# Reading an antibody interface with a recombinase domain-containing protein

The starting design is an antibody Fv that sits across a largely helical surface of a recombinase domain-containing protein from Phreatobacter.

Target: MTSGKARDDNEMARALFDGFVDAILPVIRDYLAHGTRDHAAIAEAFNARGIPCWGRERWIATDIRMVLSHGQTRQQASTR

Starting design: VH: EVKLQESGGGLVQPGGSLKLSCATSGFTFSSYAMYWVRQTPEKRLEWVAYISQSGSKKYYPDTVKGRFTISRDNAKNTLYLQMSRLKSEDTAMYYCARGLDGDGMDYWGQGTTVTVSS VL: DIVLTQSPSSLSASLGDTITITCHASQNVIDVLSWYQQKPGNIPKLLIYKASTLHTGVPSRFSGSGSGTGFTLTISSLQPEDIATYYCQQTFSLTLTFGGGTKLEIK

The two are predicted to dock like this:
């Protein structure tokens, strides 16, 4: 029998991550629209602004790509 | 001791230009992103410009985009703001400020006043 | 743009009081919110960053709390030198914004 506490923690973690992505994604899109297309450059801008990274102390290009990919998947699922 | 000192403000007519300077000392200037922030006569604080550590990235709010240019000379430890096509709404005290990862704008200069009046 | 709405716009309090100032962000800024103090005739001074972290040299009677869209600055044991205007600021979005300020006066 799976613990209700363990299942509740997993659902909360996913909701927190989705909320984080929803908050960050528009910011990444703003940088892209203003001509900063290098993901490493966006990561450095985020670090300079003190934007917290999920699971890491500093942003790197991979984190930017992960947020973009996750946001696209969530948007497609939501539309359907 | 961290020091920032703005200069170059003054009275200018609408449509005019000014270039502000911010001389810095007491820290490794090239390691910090820098900002210009202005305070209006009504005491509102408004961000005006951002420049990255190397100077390769610059960002502005729509209110000044296309009219203001931030720049830096890391060899001279100096930040600049070139202002063009000035409007009465640009009247303010202009501050330079140092940015640091997650620390906000931790050091501000004393400010230089720009008055745009016919 | 992310609008920061401070409340109240002004307040009057007595020495020794505890007061609170709120800052509401129109969008989620996580914890990327700072507080500044500007005493009359002086430049702004950083008090708090990352919503709750005191800047070096700031007295412990200042504290900050909140995340997402709702933030609070608390000043306990109000002192005469705390007469100032207080501003919140977010650096979360590409376009940085400040709150409108809260002017604190002593009765």
């Amino acid at each position: 029998m799976t613990s209700g506490k363990a299942r509740d923690d997993n659902e909360m973690a996913r909701a927190l991550f989705d909320g984080f992505v929803d908050a960050i994604l528009p910011v990444i899109r703003d940088y892209l629209a203003h001509g900063t297309r290098d993901h490493a450059a966006i990561a450095e801008a985020f670090n300079a602004r003190g934007i917290p990274c999920w699971g890491r102390e500093r942003w790197i290009a991979t984190d930017i790509r992960m947020v973009l990919s996750h946001g696209q998947t969530r948007q497609q699922a939501s539309t359907r | 001791e961290v020091k920032l000192q703005e200069s170059g403000g003054g009275l200018v007519q609408p449509g005019g230009s000014l270039k502000l300077s911010c001389a810095t000392s007491g820290f490794t200037f090239s390691s910090y992103a820098m900002y210009w922030v202005r305070q209006t006569p009504e005491k509102r604080l408004e961000w005006v410009a951002y420049i990255s550590q190397s100077g390769s990235k610059k960002y502005y709010p729509d209110t000044v985009k296309g009219r203001f240019t931030i720049s830096r000379d890391n060899a001279k430890n100096t930040l600049y703001l070139q202002m063009s096509r000035l409007k009465s709404e640009d009247t303010a005290m202009y501050y330079c400020a140092r940015g640091l990862d997650g620390d906000g704008m931790d050091y501000w200069g004393q400010g230089t006043t720009v008055t745009v009046s016919s | 743009d992310i609008v920061l709405t401070q409340s109240p716009s002004s307040l009057s309090a007595s020495l020794g009081d505890t007061i609170t100032i709120t800052c509401h962000a129109s969008q989620n800024v996580i914890d990327v919110l700072s507080w500044y103090q500007q005493k009359p005739g002086n430049i702004p001074k950083l008090l708090i960053y990352k919503a709750s972290t005191l800047h070096t040299g700031v007295p412990s009677r200042f504290s900050g709390s909140g995340s997402g869209t709702g933030f609070t600055l608390t000043i306990s044991s109000l002192q005469p030198e705390d007469i100032a205007t207080y501003y919140c600021q977010q650096t979360f979005s590409l376009t940085l914004t400040f709150g409108g300020g809260t002017k604190l006066e002593i009765k």

Antibody residues carry H: or L: for the heavy or light chain and are numbered sequentially along each chain. Target residues have no prefix. All structures and outcomes here come from computation, not experiment.

In CDR-L1, L:I30 lies against F20, I24 and P52, with L:V32 on I51. In CDR-L3, L:F92 covers A23, I24, V27 and I51, while L:L94 meets D30, Y31 and H34. This loop also hydrogen bonds to R49, against which L:L96 rests. From CDR-H2, H:K57 and H:Y59 reach T36, and H:D101 in CDR-H3 forms a salt bridge with R58. Each design is compared with its parent, the best design up to that point.

## H:G102->Y

H:G102->Y is strongly disfavored by the calculation. The CDR-H3 glycine only grazes N47 through G50, and with tyrosine there is no reliable model of the complex. The loop may pass too close to the target for a ring, or need glycine's flexibility.

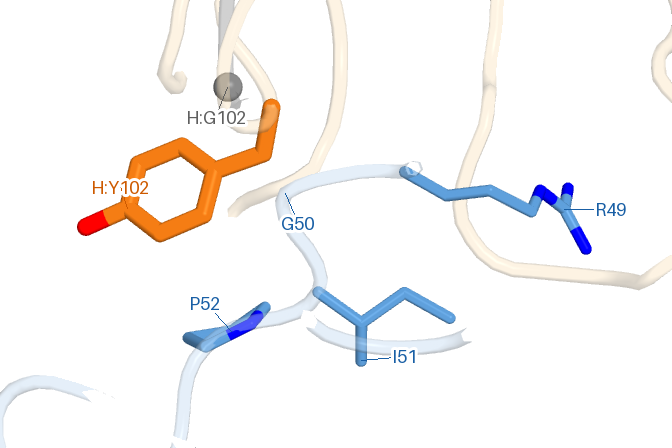
H:G102->Y beside R49, G50, I51 and P52, with the old side chain gray, the new one orange and target residues blue. Each close-up shows one of several predicted models, with close polar atoms joined by dashes; the description keeps to bonds found in a majority of the models.

## H:K57->E + H:L100->G

The calculation favors H:K57->E + H:L100->G, and this becomes the parent. Where lysine simply leaned on T36, glutamate hydrogen bonds to it and touches A41. H:G100 skims A48 much as the leucine did. Elsewhere, L:I30 picks up A23 and the H:D101 salt bridge is lost. The new hydrogen bond may help, but neither edit is tested alone.

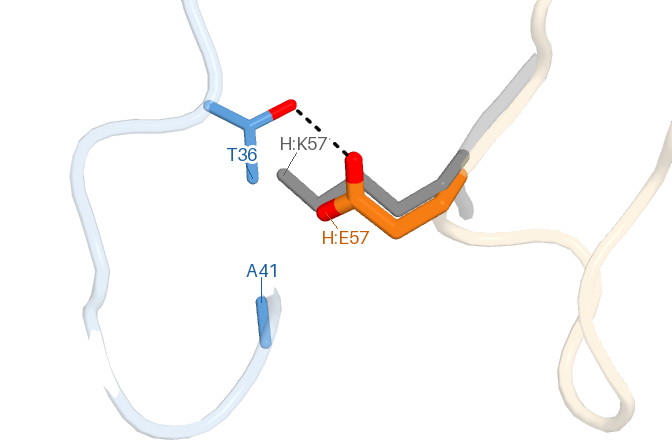
H:K57->E with target residues T36 and A41.

## L:F92->W

L:F92->W is disfavored. Tryptophan covers the same hydrophobic patch as phenylalanine, but L:I30 loses A23 and P52, and L:V32 loses I51. The larger ring probably crowds CDR-L1 off its own contacts.

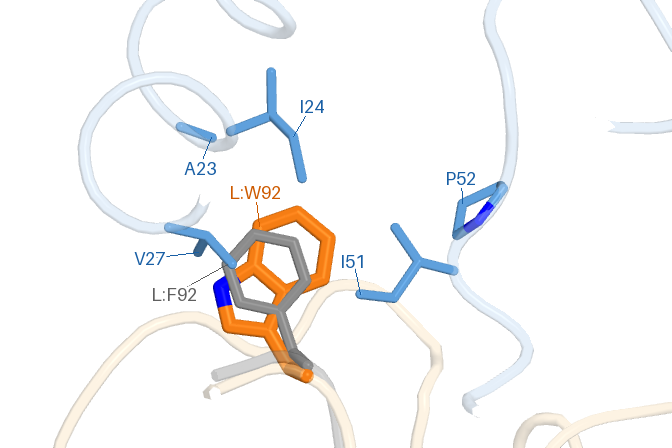
L:F92->W among A23, I24, V27, I51 and P52.

## L:T91->S

L:T91->S makes essentially no difference, so the parent stays. Threonine lies against R49 and hydrogen bonds to its backbone. Serine keeps the packing and bonds to R49 through its own backbone. The H:D101 salt bridge returns, while L:I30 lets go of A23. The threonine methyl appears dispensable.

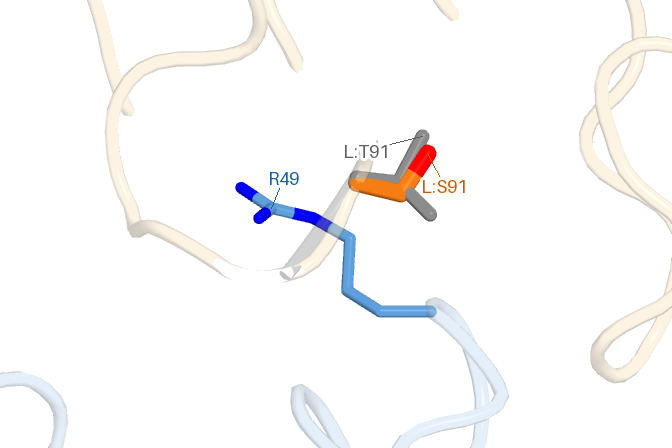
L:T91->S next to R49.

## L:T91->E

The calculation disfavors L:T91->E. An acid beside an arginine looks attractive, but no salt bridge forms. Glutamate still touches R49 but gives up the hydrogen bond, and L:V32 loses a contact with G50. A short hydroxyl side chain seems to fit better than a long, charged one.

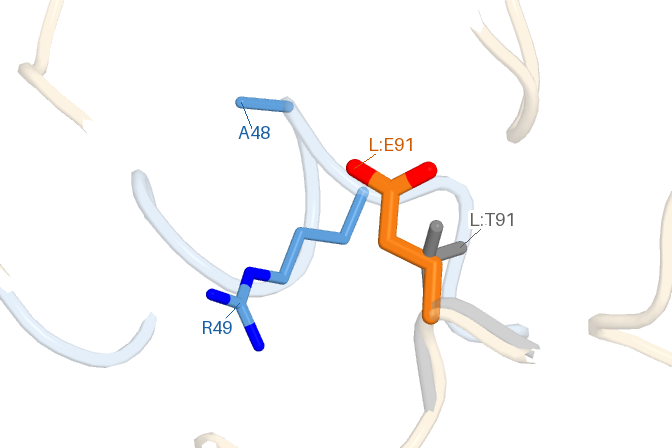
L:T91->E near A48 and R49.

## L:I30->E

L:I30->E is heavily disfavored. Isoleucine sits among F20, A23, I24 and P52, whereas the glutamate design has no dependable placement on the target. Burying a carboxylate against these nonpolar residues would cost it its water with nothing in return.

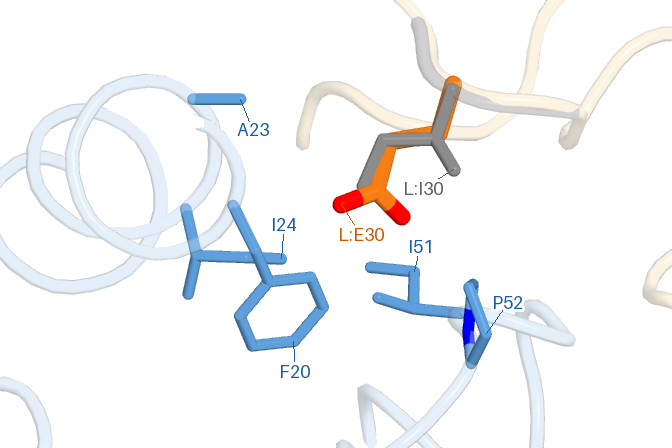
L:I30->E overlaid on the parent's pose, with F20, A23, I24, I51 and P52.

## H:E57->P

H:E57->P is disfavored by the calculation. The hydrogen bond to T36 and the contact with A41 both go, leaving proline just brushing T36. It lacks glutamate's reach and polar tip, and may also strain CDR-H2.

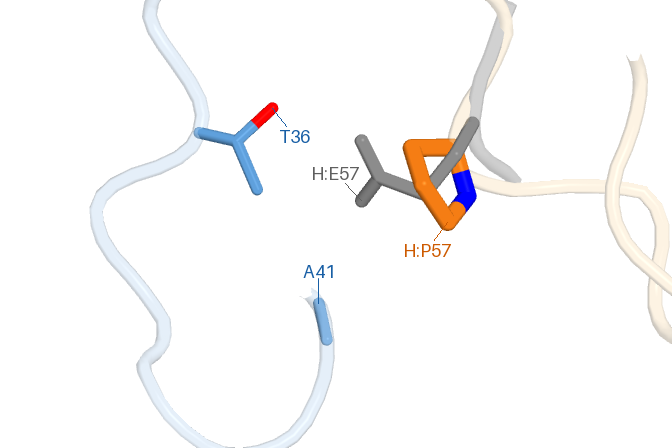
H:E57->P beside T36 and A41.

## H:Y59->E

The calculation strongly disfavors H:Y59->E. Tyrosine packs against Y31 and hydrogen bonds to T36, and without it the complex cannot be modelled with confidence. Glutamate can accept hydrogen bonds but offers no broad face to Y31, which suggests that the ring matters.

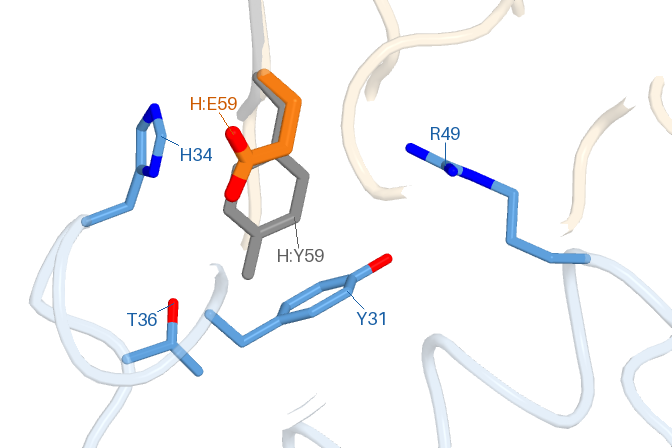
H:Y59->E superposed on the parent's pose, with Y31, H34, T36 and R49.

## H:Y50->L + L:L94->P

H:Y50->L + L:L94->P is disfavored by a wide margin and yields no trustworthy pose. In the parent, H:Y50 only skirts A45, A48 and R49, while L:L94 lies on D30, Y31 and H34 and bonds to R49 through its backbone. Proline could distort that backbone, but the effects of the two edits cannot be separated.

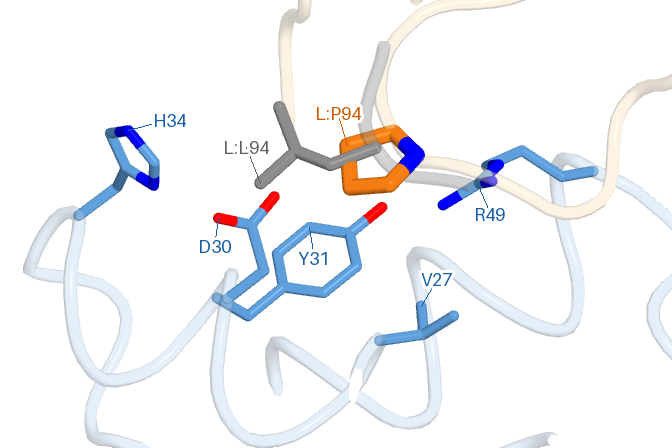
L:L94->P with V27, D30, Y31, H34 and R49.

## L:L94->Y

L:L94->Y is favored and carried forward. Tyrosine keeps Y31, H34 and the backbone bond to R49, although the D30 contact goes, as does the hydrogen bond from H:Y59 to T36. The contacts alone do not explain the gain. Plausibly, an aromatic ring complements the rings of Y31 and H34 better than leucine does.

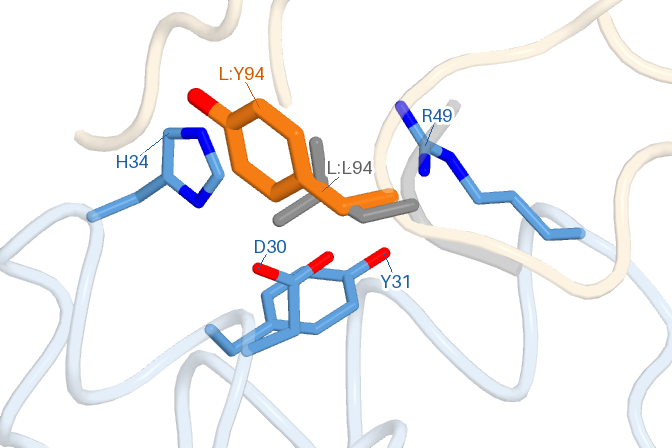
L:L94->Y against D30, Y31, H34 and R49.

## H:Y59->V + L:Y94->K

The calculation comes down heavily against H:Y59->V + L:Y94->K, and no convincing complex emerges. Both tyrosines lean on Y31, with H:Y59 also on T36 and L:Y94 on H34. Valine is much shorter, and lysine puts a positive charge near R49. Either edit could be responsible.

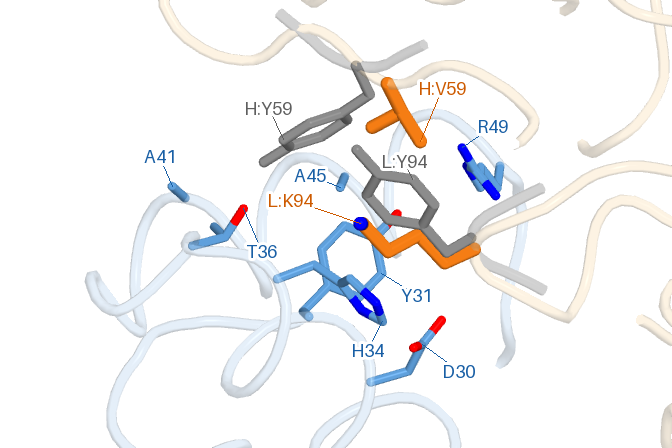
L:Y94->K and H:Y59->V with D30, Y31, H34, T36, A41, A45 and R49.

## H:G102->R + L:Y94->D

H:G102->R + L:Y94->D is also strongly disfavored, leaving the binding mode unresolved. Arginine adds bulk and charge where glycine slips past A48, R49 and G50. Aspartate removes the ring from Y31 and H34 and brings an acid near D30. Both are plausible liabilities, and this design cannot distinguish them.

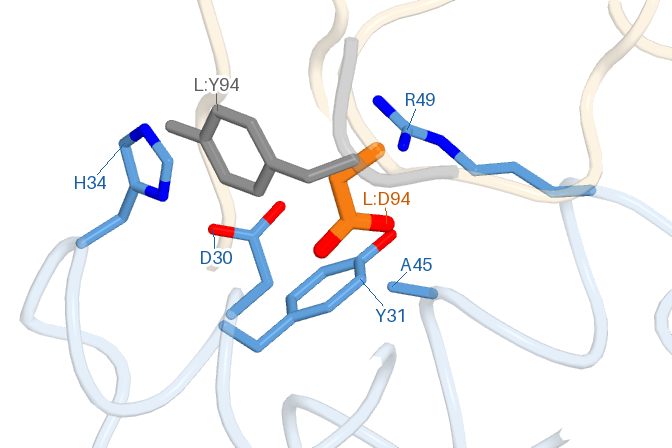
L:Y94->D laid onto the parent's pose, with D30, Y31, H34, A45 and R49.

## L:I30->L

The calculation is indifferent to L:I30->L, and isoleucine is retained. Leucine keeps P52 and trades A23 and I24 for F20, while L:V32 slips off G50. Taken with the glutamate result, this suggests that hydrophobic character matters more here than exact branching.

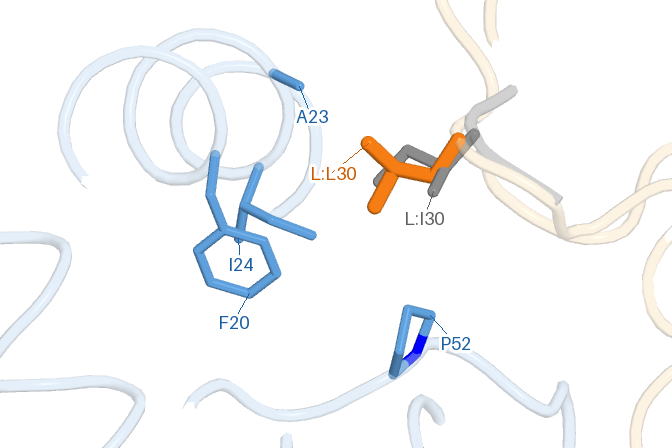
L:I30->L among F20, A23, I24 and P52.

## H:Y50->M

H:Y50->M is favored by the calculation and gives a new parent. In CDR-H2, the tyrosine rests on A48, whereas methionine lies against R49. H:Y59 gains A45 and the framework residue H:D62 hydrogen bonds to H34, though L:V32 loses G50. A slim, flexible side chain may follow the arginine's aliphatic stem and let the heavy chain settle closer.

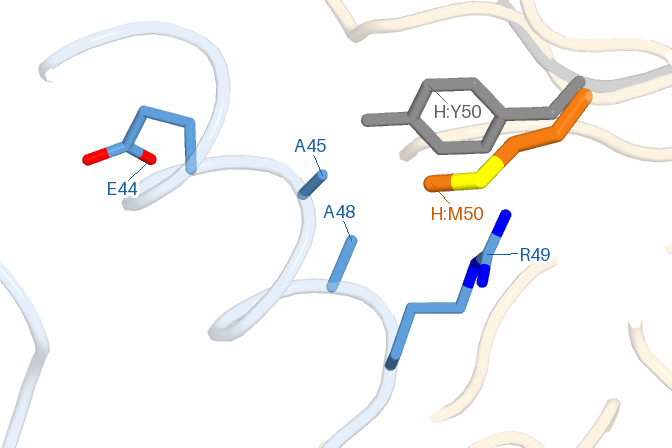
H:Y50->M near E44, A45, A48 and R49.

## L:V32->I

L:V32->I is disfavored. Isoleucine keeps valine's contact with I51 and extends to P52, but L:I30 loses P52 in turn. The extra carbon seems to compete with a neighbor for the same surface.

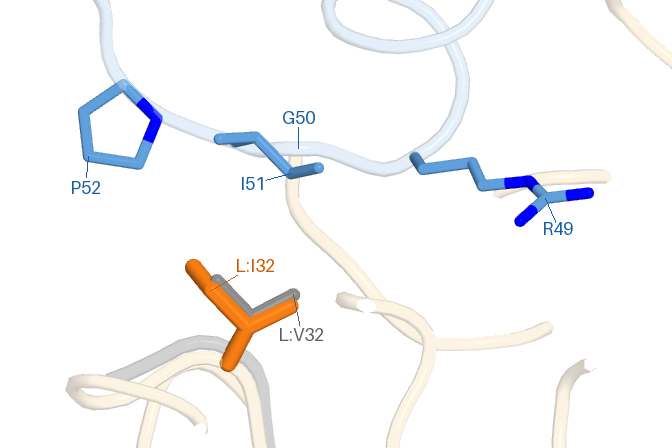
L:V32->I beside R49, G50, I51 and P52.

## H:Y59->R + L:F92->K

H:Y59->R + L:F92->K is sharply disfavored, with no credible docked model. It removes the tyrosine from Y31, T36 and A45, and the phenylalanine from A23, I24, V27 and I51. Both places receive a positive charge that is likely costly to bury, though their separate contributions are unknown.

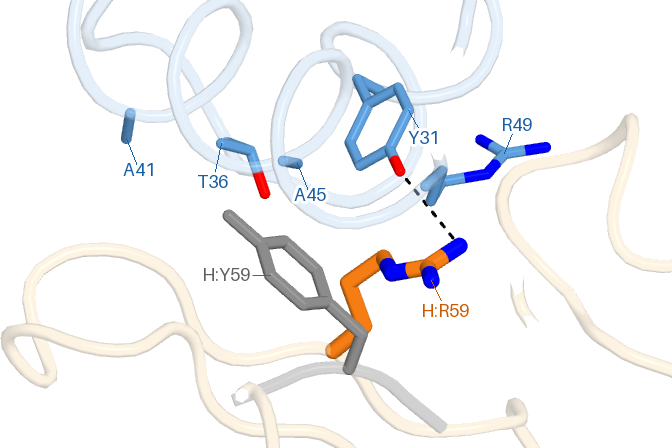
H:Y59->R with Y31, T36, A41, A45 and R49.

## What the target asks of a binder

The best design carries H:Y50->M + H:K57->E + H:L100->G + L:L94->Y. The calculation favors it greatly over the start and models its interface confidently.

Final design: VH: EVKLQESGGGLVQPGGSLKLSCATSGFTFSSYAMYWVRQTPEKRLEWVAMISQSGSEKYYPDTVKGRFTISRDNAKNTLYLQMSRLKSEDTAMYYCARGGDGDGMDYWGQGTTVTVSS VL: DIVLTQSPSSLSASLGDTITITCHASQNVIDVLSWYQQKPGNIPKLLIYKASTLHTGVPSRFSGSGSGTGFTLTISSLQPEDIATYYCQQTFSYTLTFGGGTKLEIK

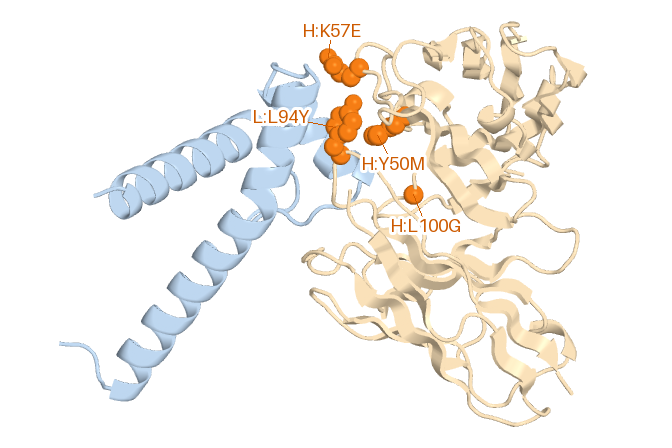
The final complex, with the target pale blue, the binder pale orange and side chains that differ from the start as orange spheres.

The predictions favor closely fitted hydrophobic side chains on the patch running across F20, A23, I24, V27, I51 and P52. That means phenylalanine at L:F92, isoleucine or leucine at L:I30, and valine at L:V32. Charge at L:I30 and extra bulk at the other two positions are disfavored.

Around Y31 and H34, they favor the aromatic rings of H:Y59 and L:Y94, supported in the final model by framework hydrogen bonds to H34 from H:D62 and H:K65. R49 is held by uncharged partners: packing from H:M50 and L:L96, backbone hydrogen bonds from L:S93 and L:Y94, and threonine or serine at L:T91, where glutamate does worse.

H:E57 is preferred to proline, but it arrived together with H:G100, and in the final model it lacks the T36 hydrogen bond and sits near the like charge of D38. Its benefit is therefore less certain. Finally, the predictions favor keeping H:G102 a glycine, since neither design with a large residue there retains a reliable pose.